Q: What is the target, and where does the binder sit?

A: It is a transposase IS200-like domain-containing protein, possibly just one domain of it. The site is a partly hydrophobic helical surface bordered by loops rich in charged residues. All structures and binding effects here are predictions from modelled interfaces, not measurements.

Q: The target sequence is: MTRGLVRYQENRDFHFVTFSCYERKPLLRENDAYALFERSLETMRLRYEFVVAGYVVMPEHVHLLMNEPKEVKLATALQALKLSVSVQMGRVRFWHKRYYDFNVYTSDKRVEKLRYIHRNPVVRGLVTEPGDWEWSSWRHYLTGERGTVEIQSEWTSGRKERKVVETHVSEARRGAPKG

The starting design, a 70-residue minibinder, is: NKEKVKKIISLPMDNIKMTGVQLTRVENGLKKAANGDVELAIDTMEQLEDVLEDFGDVVDDLKESLEKLL

This is the structural model for those sequences.
Amino acid sequence: MTRGLVRYQENRDFHFVTFSCYERKPLLRENDAYALFERSLETMRLRYEFVVAGYVVMPEHVHLLMNEPKEVKLATALQALKLSVSVQMGRVRFWHKRYYDFNVYTSDKRVEKLRYIHRNPVVRGLVTEPGDWEWSSWRHYLTGERGTVEIQSEWTSGRKERKVVETHVSEARRGAPKG
Amino acid sequence: NKEKVKKIISLPMDNIKMTGVQLTRVENGLKKAANGDVELAIDTMEQLEDVLEDFGDVVDDLKESLEKLL
Repeated sequence: MTRGLVRYQENRDFHFVTFSCYERKPLLRENDAYALFERSLETMRLRYEFVVAGYVVMPEHVHLLMNEPKEVKLATALQALKLSVSVQMGRVRFWHKRYYDFNVYTSDKRVEKLRYIHRNPVVRGLVTEPGDWEWSSWRHYLTGERGTVEIQSEWTSGRKERKVVETHVSEARRGAPKG
Repeated sequence: NKEKVKKIISLPMDNIKMTGVQLTRVENGLKKAANGDVELAIDTMEQLEDVLEDFGDVVDDLKESLEKLL
């Protein structure tokens, strides 16, 4: 759907980013760290002027779908975000040092990564449905509700992508075998 | 370029403050290790190395961002 890409109005490249807790320990499960991460992400989104298209906060790692910051490198903004969480959690070593960065150039790939992001808690066995995991962008894409992190989507731009996803989910539920 | 420079140099202020907090934690760890805890001393030195490397990387990247304006 090339028309949707034009309507998003962002010229800077999108990235699918993954970073993990130190030694892959579930440090994000501690001391309200899920909510802390969400607040830190929104703070950095505003400060570094990047767009978040989707995210999920897992017990031991995070997936983000975001564009490049306005005047600095992606790595600069991500380092600031990671450092903010480390400081507030009281740990010098909160994160694994490296992060995974994958360029996302098409709307089809963006949709693919969003689906992966939202289903990650289900695939990892934390919940049985994406809606049972509070710490992701899934509810925004289902309902248009604004959570702690502002999401750039068809809801905020007025495009059909949200309707297609919602219709597919709704039709699947309505068409599921009765019984 | 004046607006871009102003933006780029304004961003490290938070990073400097946050790095300072981490350096204080490292200092406190070193003080605790001074009672002879070799494992804590080594771990704290590794934490210090990580803090300094991360901050150095940020400075390098910001310098590169500024160099693009030349």

Each step edits the incumbent, the best design so far. The first makes K to N at position 4 and I to V at position 8, both resting against target E71. Does that reduce predicted affinity?

A: No, it stays about level, and the start remains the incumbent. Both new residues still touch target E71, and binder N4 adds a hydrogen bond to it without evident benefit.

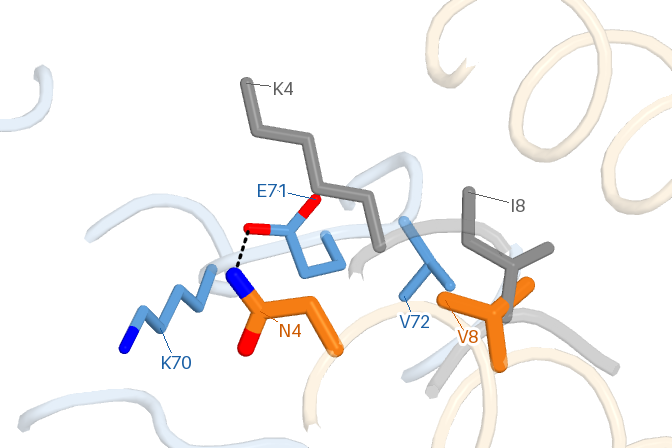
K to N at position 4 and I to V at position 8, with old side chains gray, new ones orange, and target K70, E71 and V72 blue. These views use one predicted model apiece and draw its polar contacts as dashes; some don't hold up in repeat predictions, and the text doesn't count them.

Q: Binder Q22 touches target L83, V87 and V92 and hydrogen-bonds to the R91 backbone; binder S65 grazes target E71 through K73. Does Q to R at position 22 with S to E at position 65 improve affinity?

A: No, predicted affinity drops sharply. No reliable binding arrangement emerges, so contacts cannot show which edit is responsible.

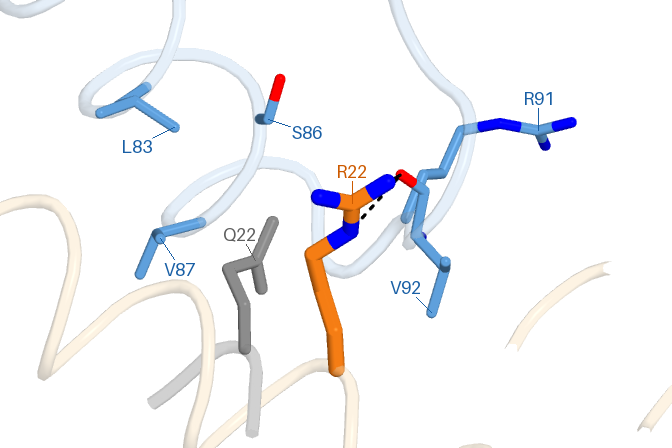
Q to R at position 22, with target L83, V87, R91 and V92.

Q: Binder S10, in helix 1, has no consistent target contact. Is S to Q at position 10 a gain or a loss?

A: Seemingly neither, by the prediction. The glutamine finds no steady partner either.

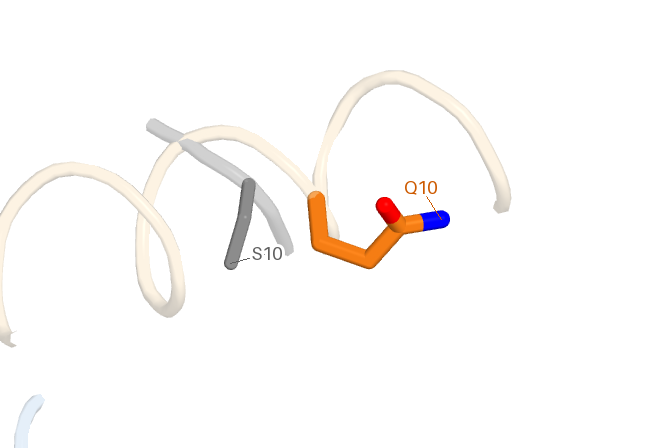
S to Q at position 10, with no target residue near enough to draw.

Q: Suppose we make Q to Y at position 22, against target L83, V87 and V92, and L to Q at position 62, against target T76. Is that an upgrade?

A: No, a large predicted downgrade, and the binder cannot be placed with confidence. Crowding by tyrosine or losing leucine's hydrophobic contact could each contribute.

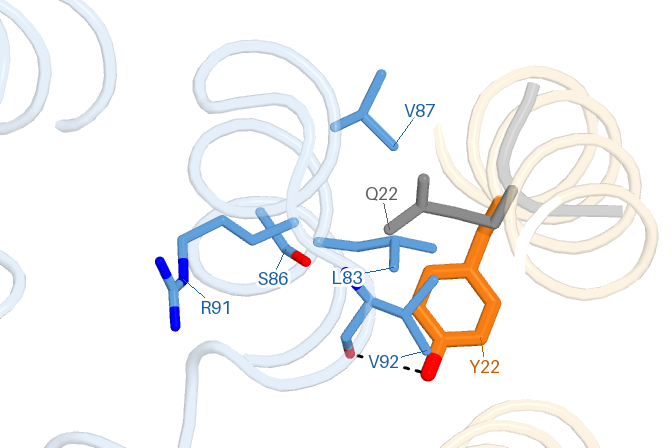
Q to Y at position 22, with target L83, V87, R91 and V92.

Q: Binder N15 hydrogen-bonds to target Q79. Is N to H at position 15 predicted to strengthen or weaken binding?

A: Neither; predicted binding holds about steady. Histidine bonds to target Y48 instead and lies against Q79 and A80, apparently an even trade.

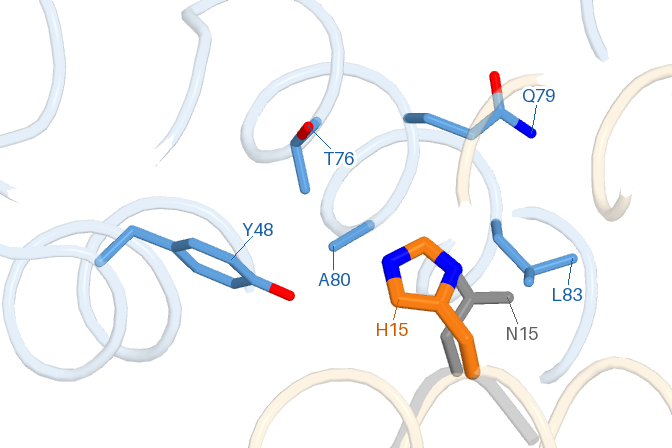
N to H at position 15, with target Y48, Q79 and A80.

Q: Binder E64 rests on target K73 and forms a salt bridge with it. How would you categorise E to Y at position 64?

A: Affinity-neutral in the prediction. Tyrosine keeps the contact without the charge pairing, suggesting this bridge is replaceable.

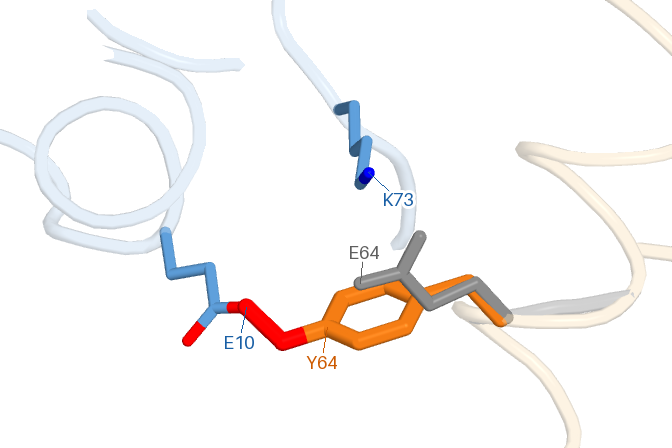
E to Y at position 64, with target E10 and K73 and the old binder overlaid on the new pose.

Q: Binder R25 hydrogen-bonds to the target's V87 backbone and touches its G90 and V92; binder D54 skims target Q79 and K97. Does R to E at position 25 with D to N at position 54 reduce affinity?

A: Yes, predicted affinity falls steeply. Binder N54 settles against target Q79, but binder E25 keeps only target V92, and binder Q22 loses its backbone bond. The lost bonds may explain it, though this step cannot separate the edits.

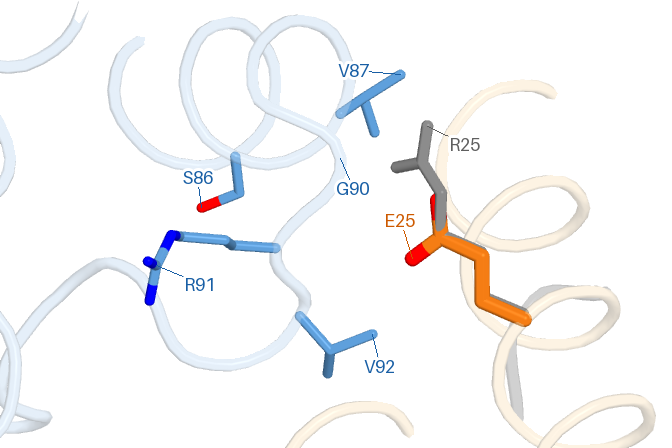
R to E at position 25, with target V87, G90 and V92.

Q: Does I to F at position 8, which leans on target E71, improve affinity?

A: No, predicted affinity is about steady. The ring touches the same glutamate, which probably offers little hydrophobic surface to reward extra bulk.

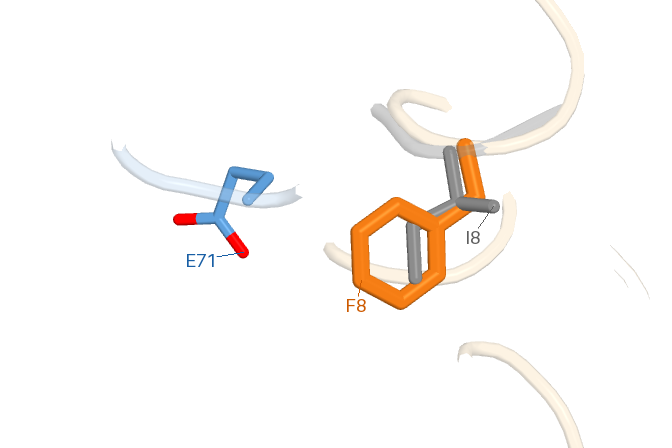
I to F at position 8, with target E71 and the old binder overlaid on the new pose.

Q: At that same contact with target E71, is I to N at position 8 a gain or a loss?

A: Seemingly a wash for predicted binding. Asparagine hardly reaches the glutamate, while binder L11 and N15 gain hydrogen bonds to target Y48 and T76, respectively. Position 8 appears tolerant of size and polarity.

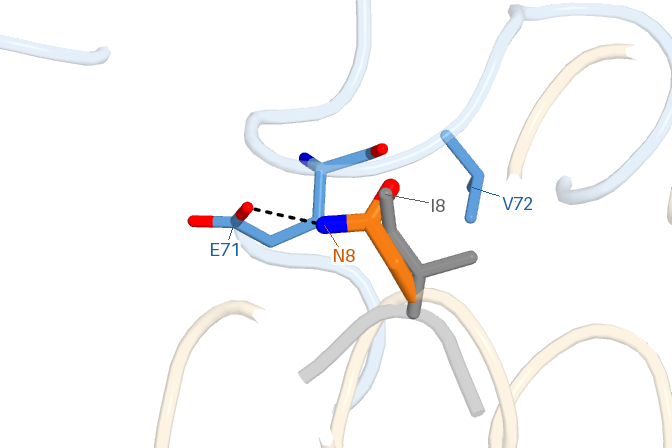
I to N at position 8, with target E71 and V72.

Q: Suppose we combine S to A at position 10, which has no steady partner, with R to L at position 25, which bonds to the target's V87 backbone. An upgrade?

A: No, a large predicted downgrade. Alanine remains unengaged. Leucine lies against target G90, R91 and V92, but its side chain cannot donate a hydrogen bond, the likelier cause.

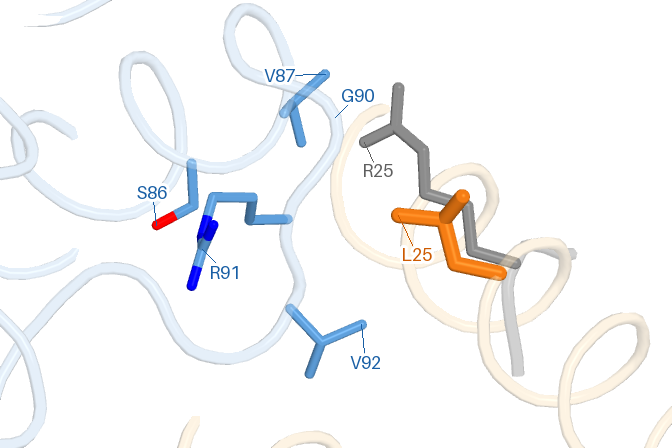
R to L at position 25, with target V87, G90, R91 and V92.

Q: Binder Q22 bonds to the target's R91 backbone. Is Q to K at position 22, alone, predicted to strengthen or weaken binding?

A: Predicted to weaken it greatly. Lysine still touches target L83, V87 and V92, but bonds to S86 and the V92 backbone instead. This partly hydrophobic spot seems to suit glutamine's size and neutral amide, consistent with the arginine and tyrosine steps.

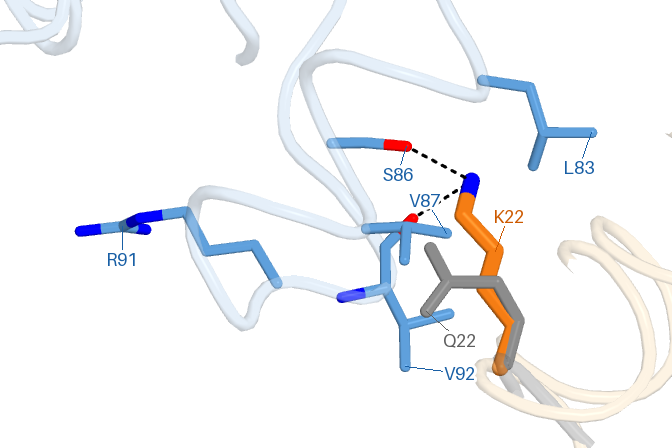
Q to K at position 22, with target L83, S86, V87, R91 and V92.

Q: Categorise R to G at position 25, where arginine meets target V87, G90 and V92.

A: Strongly affinity-reducing, as modelled. Glycine only brushes target V92, and binder positions 22 and 25 both lose their bonds to the target backbone. New hydrogen bonds from binder D61 and S65 apparently cannot compensate.

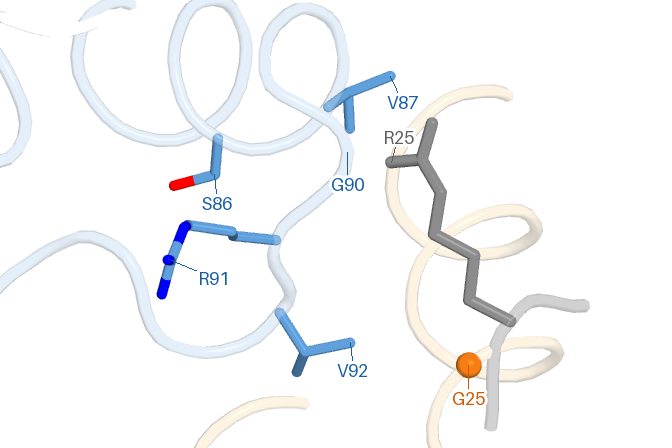
R to G at position 25, with target V87, G90 and V92.

Q: With those same starting contacts, does R to E at position 25 reduce affinity by itself?

A: Yes, the predicted loss is large even without the edit at position 54. Glutamate touches only target V92, and both backbone bonds vanish again. Every replacement at position 25 loses the bond to target V87, suggesting a need for a long hydrogen-bond donor.

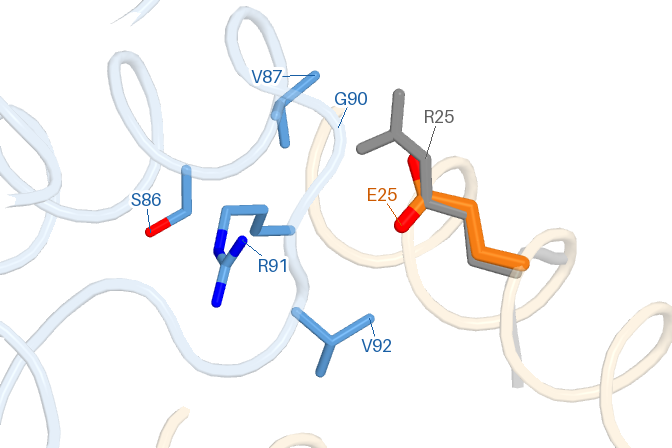
R to E at position 25, with target V87, G90, R91 and V92.

Q: The start is still the incumbent. Its V5 in helix 1 and E49 in helix 2 lack steady target contacts. Does V to A at position 5 with E to K at position 49 improve affinity?

A: Yes, predicted affinity improves, and this becomes the incumbent. Neither new residue engages the target. Binder K7 gains packing against the target's own E49 and binder E64 loses packing against target K73, which hardly explains the result. Alanine may favor the helix, or lysine may ease repulsion among the binder's acidic residues; neither edit is isolated.

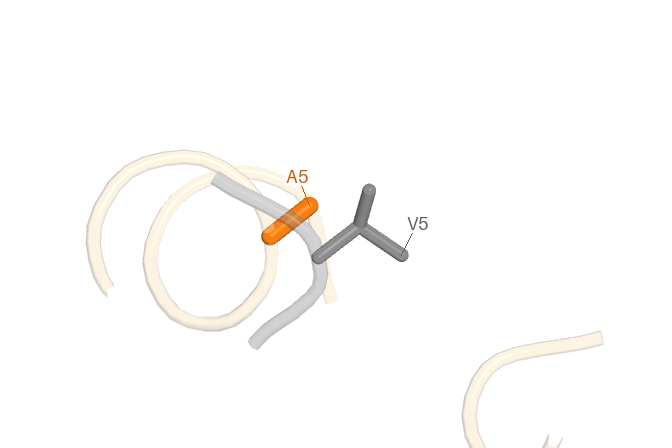
V to A at position 5, with no target residue near enough to draw.

Q: In this incumbent, L11 nestles against target R47, Y48 and V72. Is L to I at position 11 a gain or a loss?

A: Seemingly a large loss in predicted binding, so leucine stays. Isoleucine keeps target Y48 and V72 but loses R47, and binder K7 loses its bond to that arginine's backbone. Branching nearer the main chain probably spoils the fit.

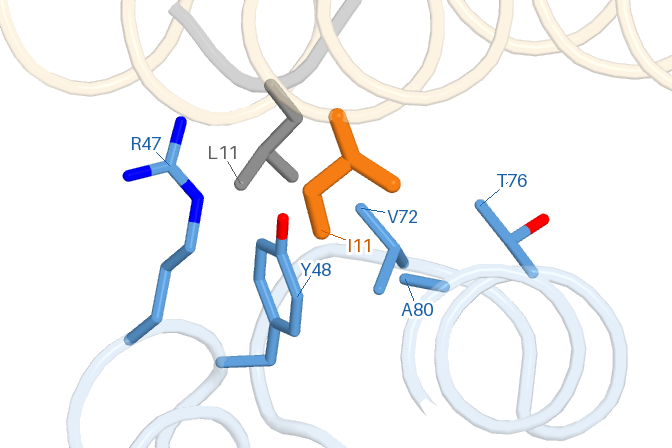
L to I at position 11, with target R47, Y48 and V72.

Q: Suppose we make P to M at position 12, a helix 1 residue without consistent target contact. Would that be an upgrade?

A: Yes, a predicted upgrade, and it is carried forward. Methionine has no steady partner either, and binder L11 loses target V72, so contacts don't explain the gain. Proline interrupts helical hydrogen bonding, so replacing it may steady helix 1.

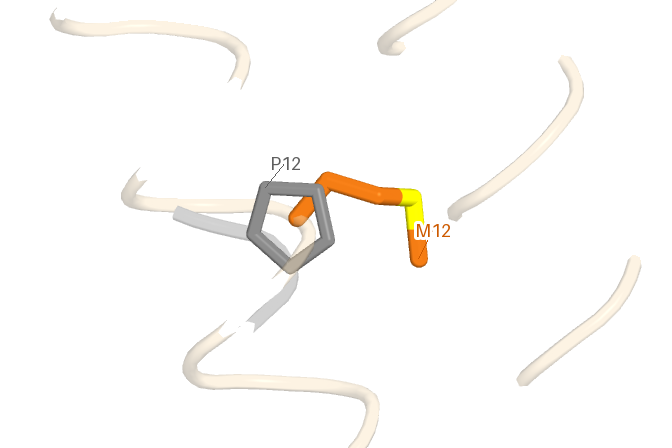
P to M at position 12, with no target residue near enough to draw.

Q: Binder N15 hydrogen-bonds to target Q79, and binder V58 rests against it. Is N to L at position 15 with V to A at position 58 predicted to strengthen or weaken binding?

A: Neither; predicted binding is about the same, and the incumbent stands. Leucine meets target A80, while alanine scarcely reaches target Q79. The changes may offset one another, or both may matter little.

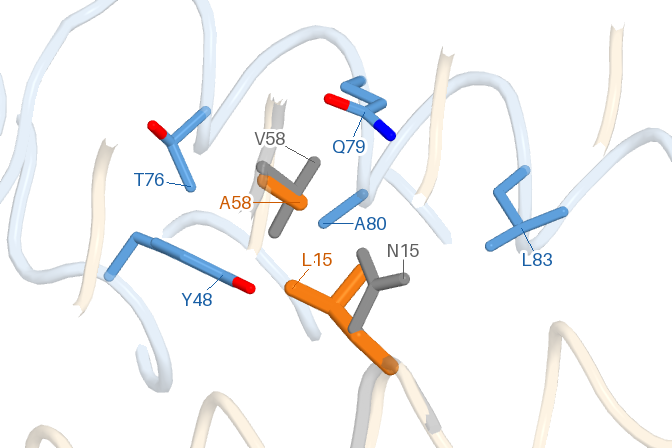
N to L at position 15 and V to A at position 58, with target Q79 and A80.

Q: Which design comes out best overall?

A: The one carrying V to A at position 5, P to M at position 12 and E to K at position 49. It is predicted to bind far better than the start, with a confidently modelled interface.

Its sequence is: NKEKAKKIISLMMDNIKMTGVQLTRVENGLKKAANGDVELAIDTMEQLKDVLEDFGDVVDDLKESLEKLL

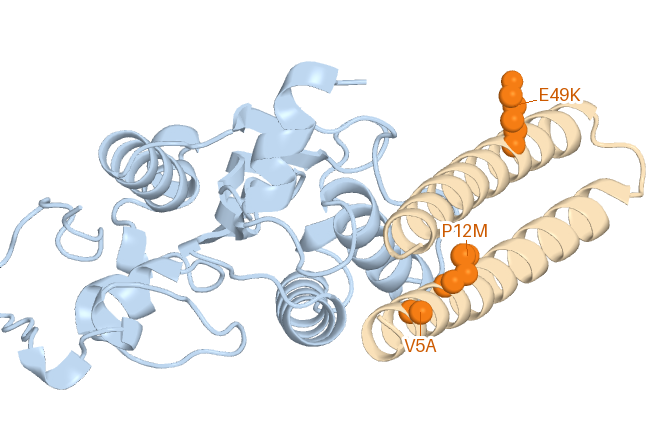
The final complex, with the target pale blue, the binder pale orange and side chains that differ from the start as orange spheres.

Q: What does this target want from a binder?

A: The predictions favor three helix 1 residues: leucine at position 11 against target R47 and Y48, glutamine at 22 bonding to the target's R91 backbone, and arginine at 25 reaching its V87 backbone.

Other modelled contacts go untested. Binder M18 and V21 cover target L83 and V87, while acidic binder residues pair with target charges: position 14 with R47, positions 43, 46 and 50 with R93, 53 with K97, and 61 with K73.

Binder positions 8, 15 and 64 tolerate different chemistry without predicted gain. The gains come from residues without steady target contact, possibly through more stable helices. The predictions therefore favor tuning that scaffold while avoiding proline at position 12, isoleucine at 11, positive or bulky residues at 22, and anything at 25 that gives up the hydrogen bond to the target backbone.